Scientist: The target is a DUF982 domain-containing protein from an unclassified Mesorhizobium.

Target sequence: MLEIKFDAPVCIYFGKPGRSRMVSSVFEASYCLKSEKWPARNAPLSLMAGDALDGAQIGQITAAEAREAFIDAALEAKILVEGEPHDTHARTAFMPDGG

Starting nanobody, numbered sequentially: QVQLVESGGGMVQPGGSLRLSCAASGFFFGGRDMSWVRRAPGKGPEWVSTIGALDGTTNYADSVKGRFTISRDNAKNTLYLQMNSLKPEDTALYYCAAIRLLTGEIHWGQGTQVTVSS

Predicted starting complex, target first:
Amino acid sequence: MLEIKFDAPVCIYFGKPGRSRMVSSVFEASYCLKSEKWPARNAPLSLMAGDALDGAQIGQITAAEAREAFIDAALEAKILVEGEPHDTHARTAFMPDGG
Amino acid sequence: QVQLVESGGGMVQPGGSLRLSCAASGFFFGGRDMSWVRRAPGKGPEWVSTIGALDGTTNYADSVKGRFTISRDNAKNTLYLQMNSLKPEDTALYYCAAIRLLTGEIHWGQGTQVTVSS
Repeated sequence: MLEIKFDAPVCIYFGKPGRSRMVSSVFEASYCLKSEKWPARNAPLSLMAGDALDGAQIGQITAAEAREAFIDAALEAKILVEGEPHDTHARTAFMPDGG
Repeated sequence: QVQLVESGGGMVQPGGSLRLSCAASGFFFGGRDMSWVRRAPGKGPEWVSTIGALDGTTNYADSVKGRFTISRDNAKNTLYLQMNSLKPEDTALYYCAAIRLLTGEIHWGQGTQVTVSS
């Protein structure tokens, strides 16, 4: 039985205080998001991620798109385990010059 | 791969209408605030309108209020700008931008030309 895997795992603080979890699939992400341990389950990006993960399971969106939605929900919930916080290029992207 | 492709630009007489589209792919469209920004010849960028990801709240620059309507269709990954009562001052290259909530990451399209000639 094939899992719908993420291209890269998403690491979150989840469960007991200080514990982290590497989330590697659409199903595992959905499990975490729907758990009573998920902070603020009715928050807007968490609800969007639930819909995105459901959509990925039935092929309506890609696993990569659902992964992005899950990351945003984890960030909203303040449980995303981030890498080095030195990547600022996204905020400085330049508008294309009329070319 | 992230793509934003604008279309619907062209030449129109003052008082005319155009509808711009921006087709998006390669990212979670439903989670992005979406904006239109324009650049007139010889000028810097001017923000036109934004539609929010969460509640669909729309905001407009004063120069376009009442004439332009921003909308989105998340099922089609498409952003729209309905432009009515066009003026020569609206002549510009119109870009769509996708803004990731909480991080501020921005992706830009390549733009579509709108020319309003009297």

Colleague: All structures and outcomes here come from computational prediction, not laboratory measurement.

Scientist: What happens if the binder's CDR1 changes phenylalanine 27 to arginine and glycine 30 to leucine?

Colleague: Predicted affinity decreases. Phe27 only grazes target Glu65 and Glu68, and Gly30 target Met48. The mutant has no reliable placement, and such light contacts don't explain why.

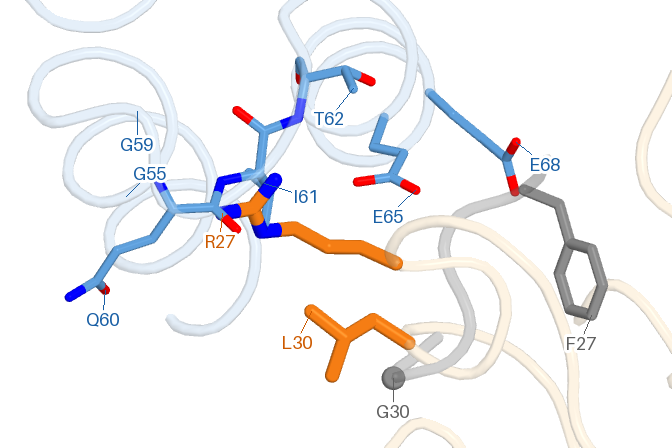
Phenylalanine 27 to arginine and glycine 30 to leucine, overlaid near target Glu65 and Glu68, with old side chains gray, new ones orange and target residues blue. Here and below, any dashes link polar atoms that lie close in one sampled model; the text follows the consensus of the predictions, so the two can differ.

Scientist: And arginine 32 to glutamate in CDR1, with leucine 102 to phenylalanine in CDR3?

Colleague: That comes out behind in the prediction, with no dependable pose. Arg32 forms a salt bridge with target Glu68, which glutamate would probably repel. Leu102 rests against target Leu45, Leu75 and Glu76, where a rigid ring may fit poorly.

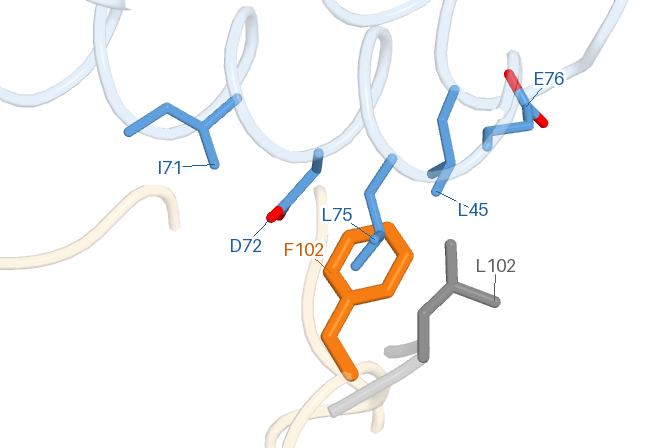
Leucine 102 to phenylalanine, overlaid near target Leu45, Leu75 and Glu76.

Scientist: What about arginine 32 to threonine, alanine 53 to valine, arginine 100 to lysine and glycine 104 to isoleucine?

Colleague: Together they are predicted to destabilize the complex. Ala53 in CDR2 and Gly104 in CDR3 hardly reach the target, but Arg32 and CDR3's Arg100 pair with target Glu68 and Asp72, respectively. Disturbing those salt bridges may matter, though the new contacts are uncertain.

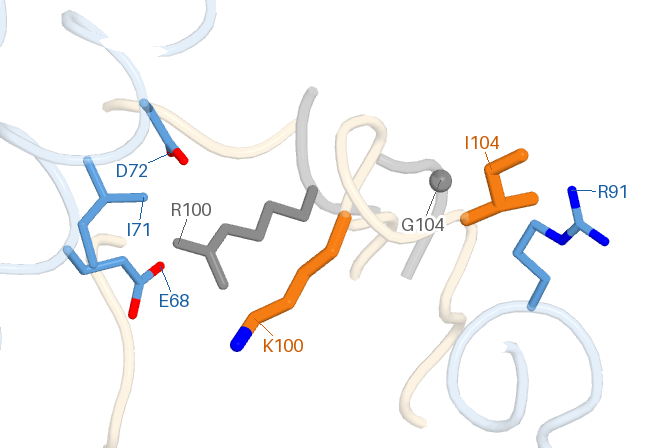
Glycine 104 to isoleucine and arginine 100 to lysine, overlaid near target Glu68, Asp72 and Arg91.

Scientist: Glycine 26 to leucine, glycine 30 to leucine, leucine 101 to asparagine and leucine 102 to aspartate?

Colleague: Predicted affinity falls, and the pose is unresolved. Of these positions, only Leu102 packs substantially. Aspartate there would put negative charge beside target Leu45, Leu75 and Glu76, a plausible penalty.

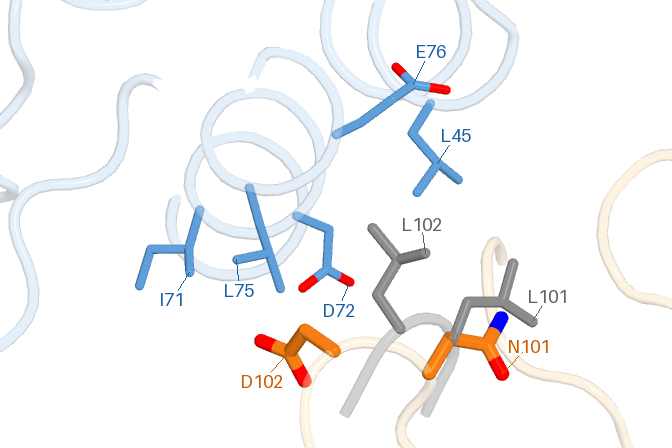
Leucine 102 to aspartate and leucine 101 to asparagine, overlaid near target Leu45 and Glu76.

Scientist: Within CDR3, how do arginine 100 to alanine and isoleucine 106 to tryptophan fare?

Colleague: They come out behind in the prediction, without a clear placement. Alanine cannot keep Arg100's salt bridge to target Asp72. Ile106 just brushes target Ala93, and tryptophan's bulk could also hurt.

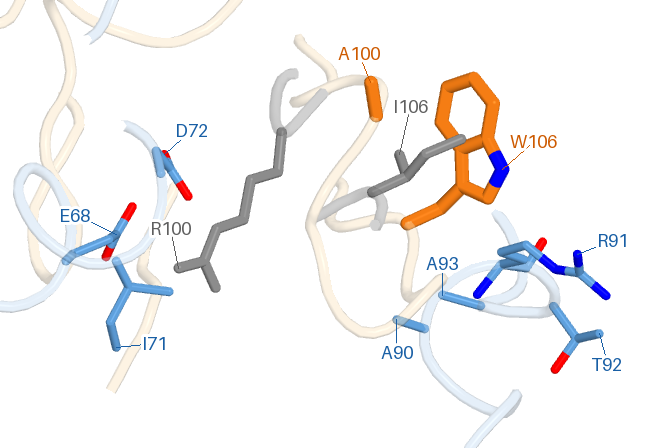
Isoleucine 106 to tryptophan and arginine 100 to alanine, overlaid near target Asp72 and Ala93.

Scientist: Alanine 53 to asparagine, with threonine 103 to methionine in CDR3?

Colleague: Predicted affinity decreases. Ala53 skims target Met48, and Thr103 target Leu75 and Arg91. With no trustworthy mutant pose, the contacts offer no explanation.

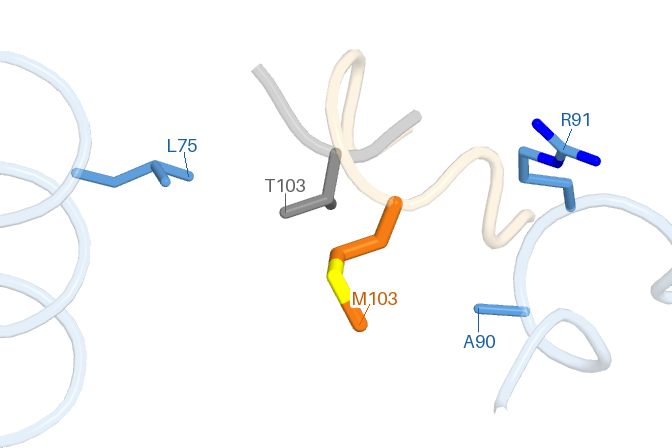
Threonine 103 to methionine, overlaid near target Leu75 and Arg91.

Scientist: Take glycine 26 to tyrosine, phenylalanine 28 to lysine, leucine 54 to valine and leucine 102 to tyrosine.

Colleague: This set is predicted to destabilize the complex, leaving its arrangement uncertain. In CDR1, Phe28 lies against target Ala52, Glu68 and Ala69, while CDR2's Leu54 covers target Pro44 and Met48. Lysine and the shorter valine may sacrifice that packing, but no swap is isolated.

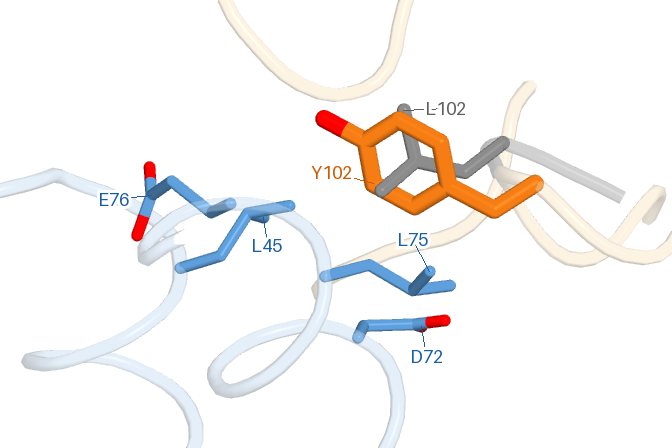
Leucine 102 to tyrosine beside target Leu45, Asp72, Leu75 and Glu76.

Scientist: How about arginine 32 to tyrosine and leucine 102 to methionine?

Colleague: Predicted affinity increases, and this mutant replaces the starting design as the parent sequence. Tyr32 trades the salt bridge with target Glu68 for a hydrogen bond and packing. Met102 keeps leucine's contacts and adds target Asp72, perhaps because its flexible, unbranched chain follows the helical surface. Binder Arg100 also gains a salt bridge to target Glu68, and framework Trp108 meets target Phe94.

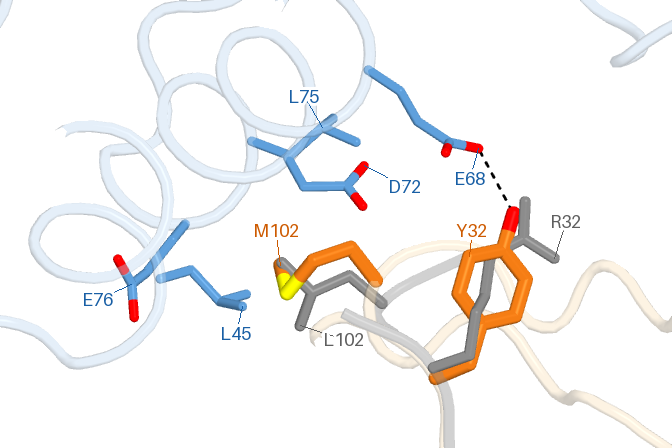
Leucine 102 to methionine and arginine 32 to tyrosine beside target Leu45, Glu68 and Asp72.

Scientist: Then phenylalanine 28 to tyrosine, with tyrosine 32 to arginine?

Colleague: The pair comes out behind in the prediction. Tyr28 exchanges contact with target Met48 for Glu65. Arg32 recovers its salt bridge to target Glu68 while binder Arg100 loses its own, so the arginines may compete. Binder Trp108 also lets go of target Phe94.

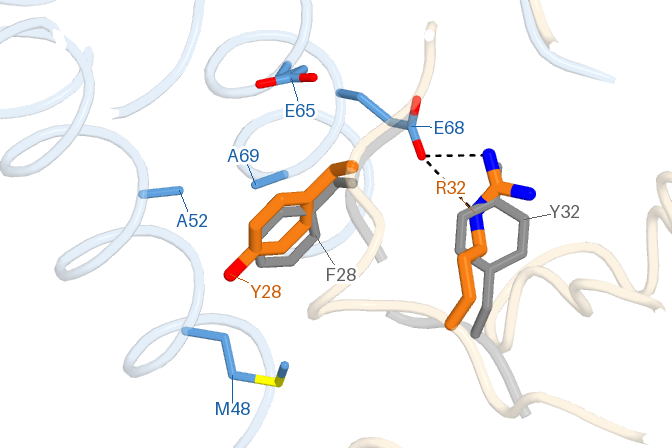
Phenylalanine 28 to tyrosine and tyrosine 32 to arginine beside target Met48, Glu65 and Glu68.

Scientist: Leucine 54 to methionine, arginine 100 to isoleucine, methionine 102 to asparagine and glutamate 105 to tryptophan?

Colleague: Predicted affinity decreases sharply, and no convincing pose emerges. Removing CDR3's Glu105 might ease repulsion from target Glu68 and Asp87, but losing Arg100's salt bridges and Met102's nonpolar packing probably outweighs that.

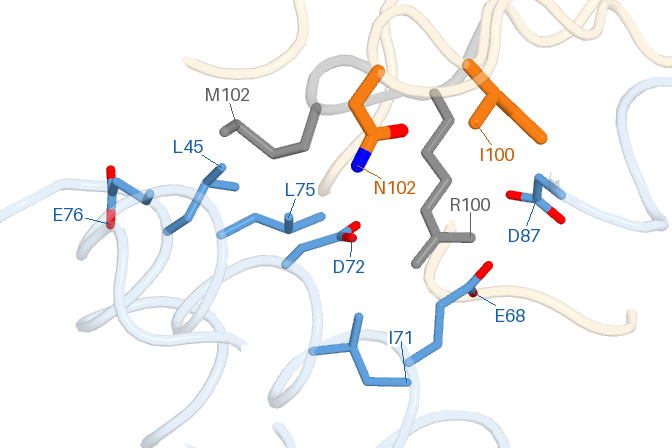
Arginine 100 to isoleucine and methionine 102 to asparagine, overlaid near target Glu68, Asp72 and Leu75.

Scientist: What do leucine 101 to valine and methionine 102 to tyrosine do?

Colleague: They come out far behind in the prediction. Leu101 only grazes target Leu45, whereas Met102 nestles among target Leu45, Asp72, Leu75 and Glu76. The new geometry is uncertain, but a ring may be too bulky there.

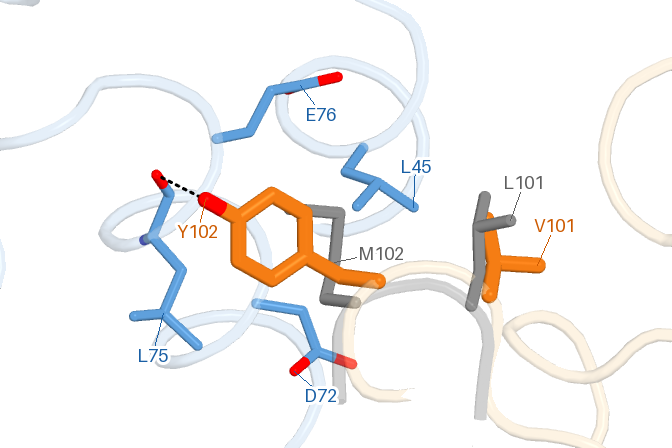
Methionine 102 to tyrosine and leucine 101 to valine beside target Leu45 and Leu75.

Scientist: Glycine 26 to glutamate, phenylalanine 28 to serine, glutamate 105 to serine and histidine 107 to phenylalanine?

Colleague: These are predicted to destabilize the complex greatly, with no settled pose. Serine is probably too small to replace Phe28's packing, and Glu26 might repel target Glu65. His107, in CDR3, has no consistent contact to lose.

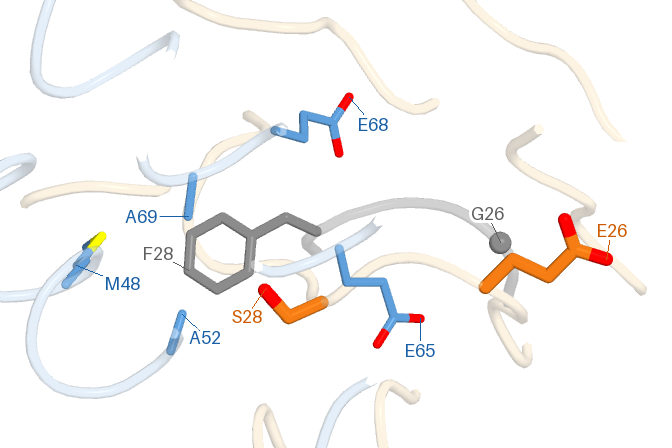
Phenylalanine 28 to serine and glycine 26 to glutamate, overlaid near target Ala52 and Glu65.

Scientist: And threonine 103 to tyrosine with isoleucine 106 to leucine?

Colleague: Predicted affinity drops steeply. Thr103 lightly touches target Leu75, and Ile106 target Thr92 and Ala93. The mutant cannot be placed reliably, and the loss remains unexplained.

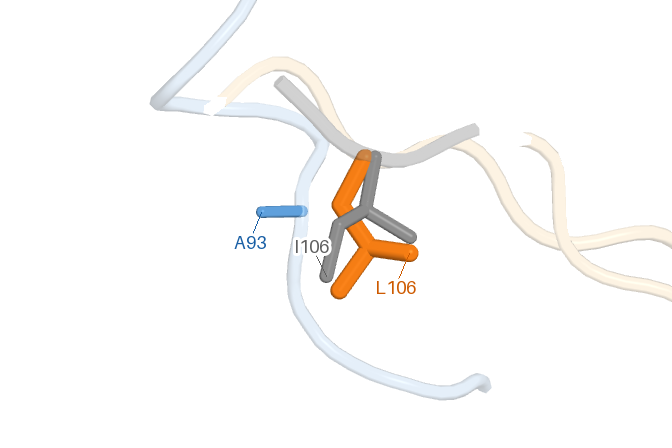
Isoleucine 106 to leucine, overlaid near target Ala93.

Scientist: Arginine 100 to asparagine and threonine 103 to leucine?

Colleague: The prediction puts this far behind, without a firm pose. Short, neutral asparagine cannot form salt bridges with target Glu68 and Asp72, a likely cost, although Leu103 may contribute.

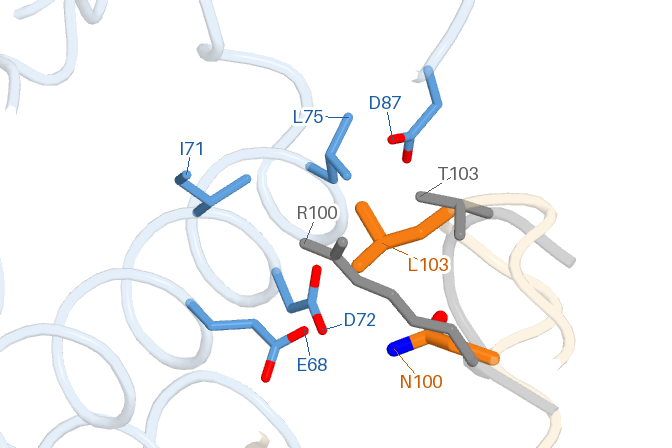
Arginine 100 to asparagine and threonine 103 to leucine, overlaid near target Glu68, Asp72 and Leu75.

Scientist: What about phenylalanine 28 to tyrosine, glycine 30 to proline, glycine 31 to isoleucine and isoleucine 106 to threonine?

Colleague: This mutant is predicted to stabilize the complex and becomes the parent sequence. Where Gly31 has no lasting contact, Ile31 reaches target Leu45, Met48, Glu68 and Asp72, plausibly filling a gap. Tyr28's packing shifts from target Met48 and Glu68 to Ile61 and Glu65. Binder Arg100 adds a hydrogen bond to target Glu68's backbone and packing against Asp72. Pro30 and Thr106 stay peripheral, and no single swap can take the credit.

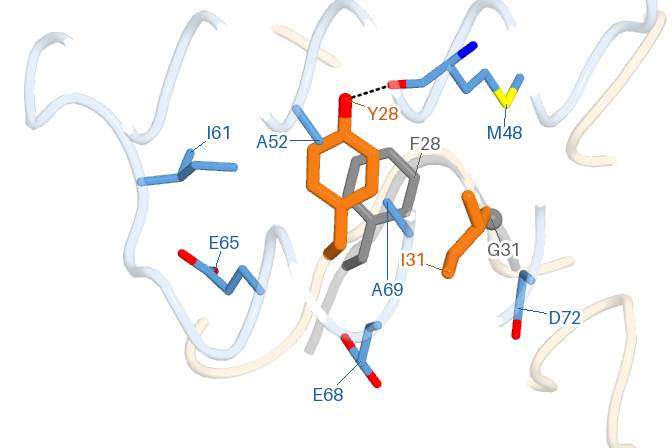
Phenylalanine 28 to tyrosine and glycine 31 to isoleucine beside target Met48, Ile61 and Glu68.

Scientist: Proline 30 to tyrosine, with methionine 102 to leucine?

Colleague: Predicted affinity decreases greatly. Either residue 30 merely brushes target Met48, but Leu102 misses target Asp72. Binder Ile31 also loses target Met48, and binder Leu54 loses target Leu45. Methionine's reach and proline's stiffening of the loop could both matter.

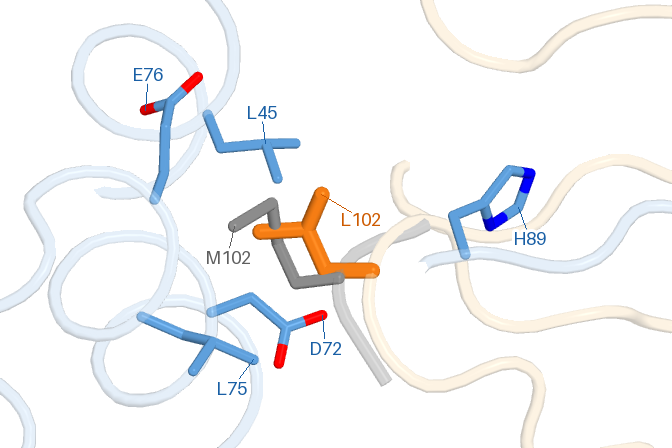
Methionine 102 to leucine beside target Leu45, Asp72 and Leu75.

Scientist: How do arginine 100 to lysine and glycine 104 to lysine compare?

Colleague: They come out far behind in the prediction. Lys100 keeps the salt bridges but loses the hydrogen bond to target Glu68's backbone, suggesting that charge alone is insufficient. Lys104 finds no stable partner and may restrict the loop, while binder Leu54 loses target Met48.

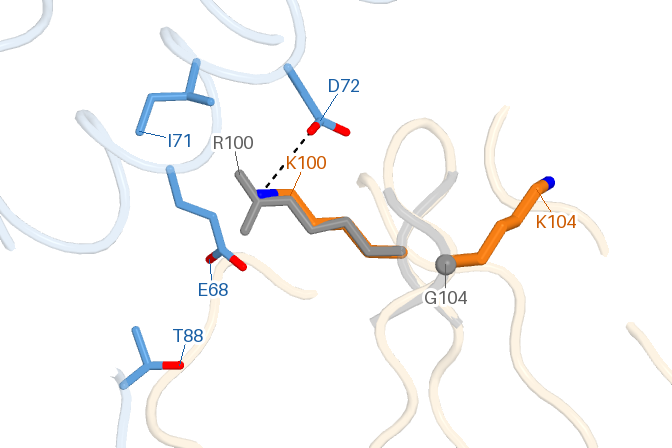
Arginine 100 to lysine and glycine 104 to lysine beside target Glu68 and Asp72.

Scientist: Tyrosine 28 to phenylalanine and methionine 102 to leucine?

Colleague: That is predicted to destabilize the complex severely. Phe28 retains tyrosine's contacts, but Leu102 again misses target Asp72. Binder Arg39, Leu54 and Arg100 lose packing against target Met95, Leu45 and Asp72, respectively. The recurring leucine is suspect, though never changed alone.

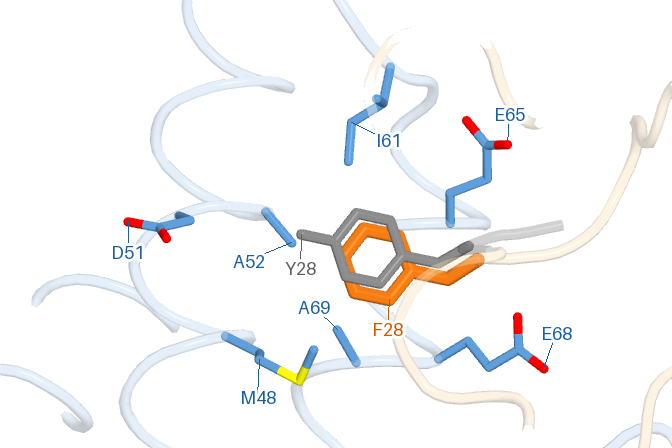
Tyrosine 28 to phenylalanine beside target Ala52, Ile61 and Glu65.

Scientist: And leucine 54 to isoleucine with leucine 101 to valine?

Colleague: Predicted affinity increases, so both swaps are kept. Ile54 holds target Pro44 but gives up Leu45 and Met48, and Val101 draws back from target Leu45. Framework Leu93 gains target Gly98, but the contacts don't clearly explain the improvement.

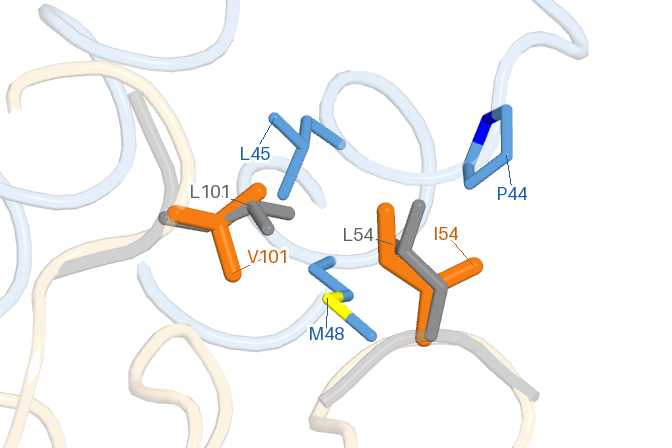
Leucine 54 to isoleucine and leucine 101 to valine beside target Pro44, Leu45 and Met48.

Scientist: Which design is best overall?

Colleague: That mutant, far ahead of the start in the prediction, with moderate confidence in its interface: QVQLVESGGGMVQPGGSLRLSCAASGFYFPIYDMSWVRRAPGKGPEWVSTIGAIDGTTNYADSVKGRFTISRDNAKNTLYLQMNSLKPEDTALYYCAAIRVMTGETHWGQGTQVTVSS

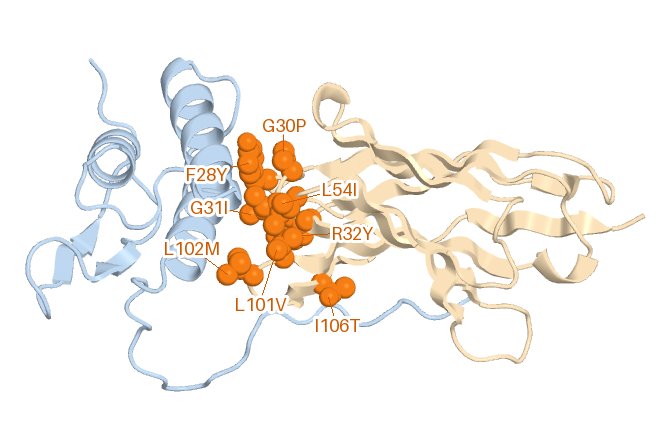
The final complex, with the target pale blue, the binder pale orange and side chains that differ from the start as orange spheres.

Scientist: So what does this target want from a binder?

Colleague: The predictions favor arginine at binder position 100 to engage target Glu68 and Asp72, with Tyr32 hydrogen bonding to that same glutamate. Around them, they favor packing against the target's helices through aromatic Tyr28, branched Ile31 and flexible Met102, with Ile54 at the edge. Framework residues, notably Val37, Tyr95 and Trp108, supply nonpolar and aromatic surfaces for the target loop around Met95 and Pro96.

They disfavor mutants that replace binder Arg100, remove the ring at 28, put an acid at 32, or put rings or short polar side chains at 102. Because the swaps always come in groups, each preference remains an inference.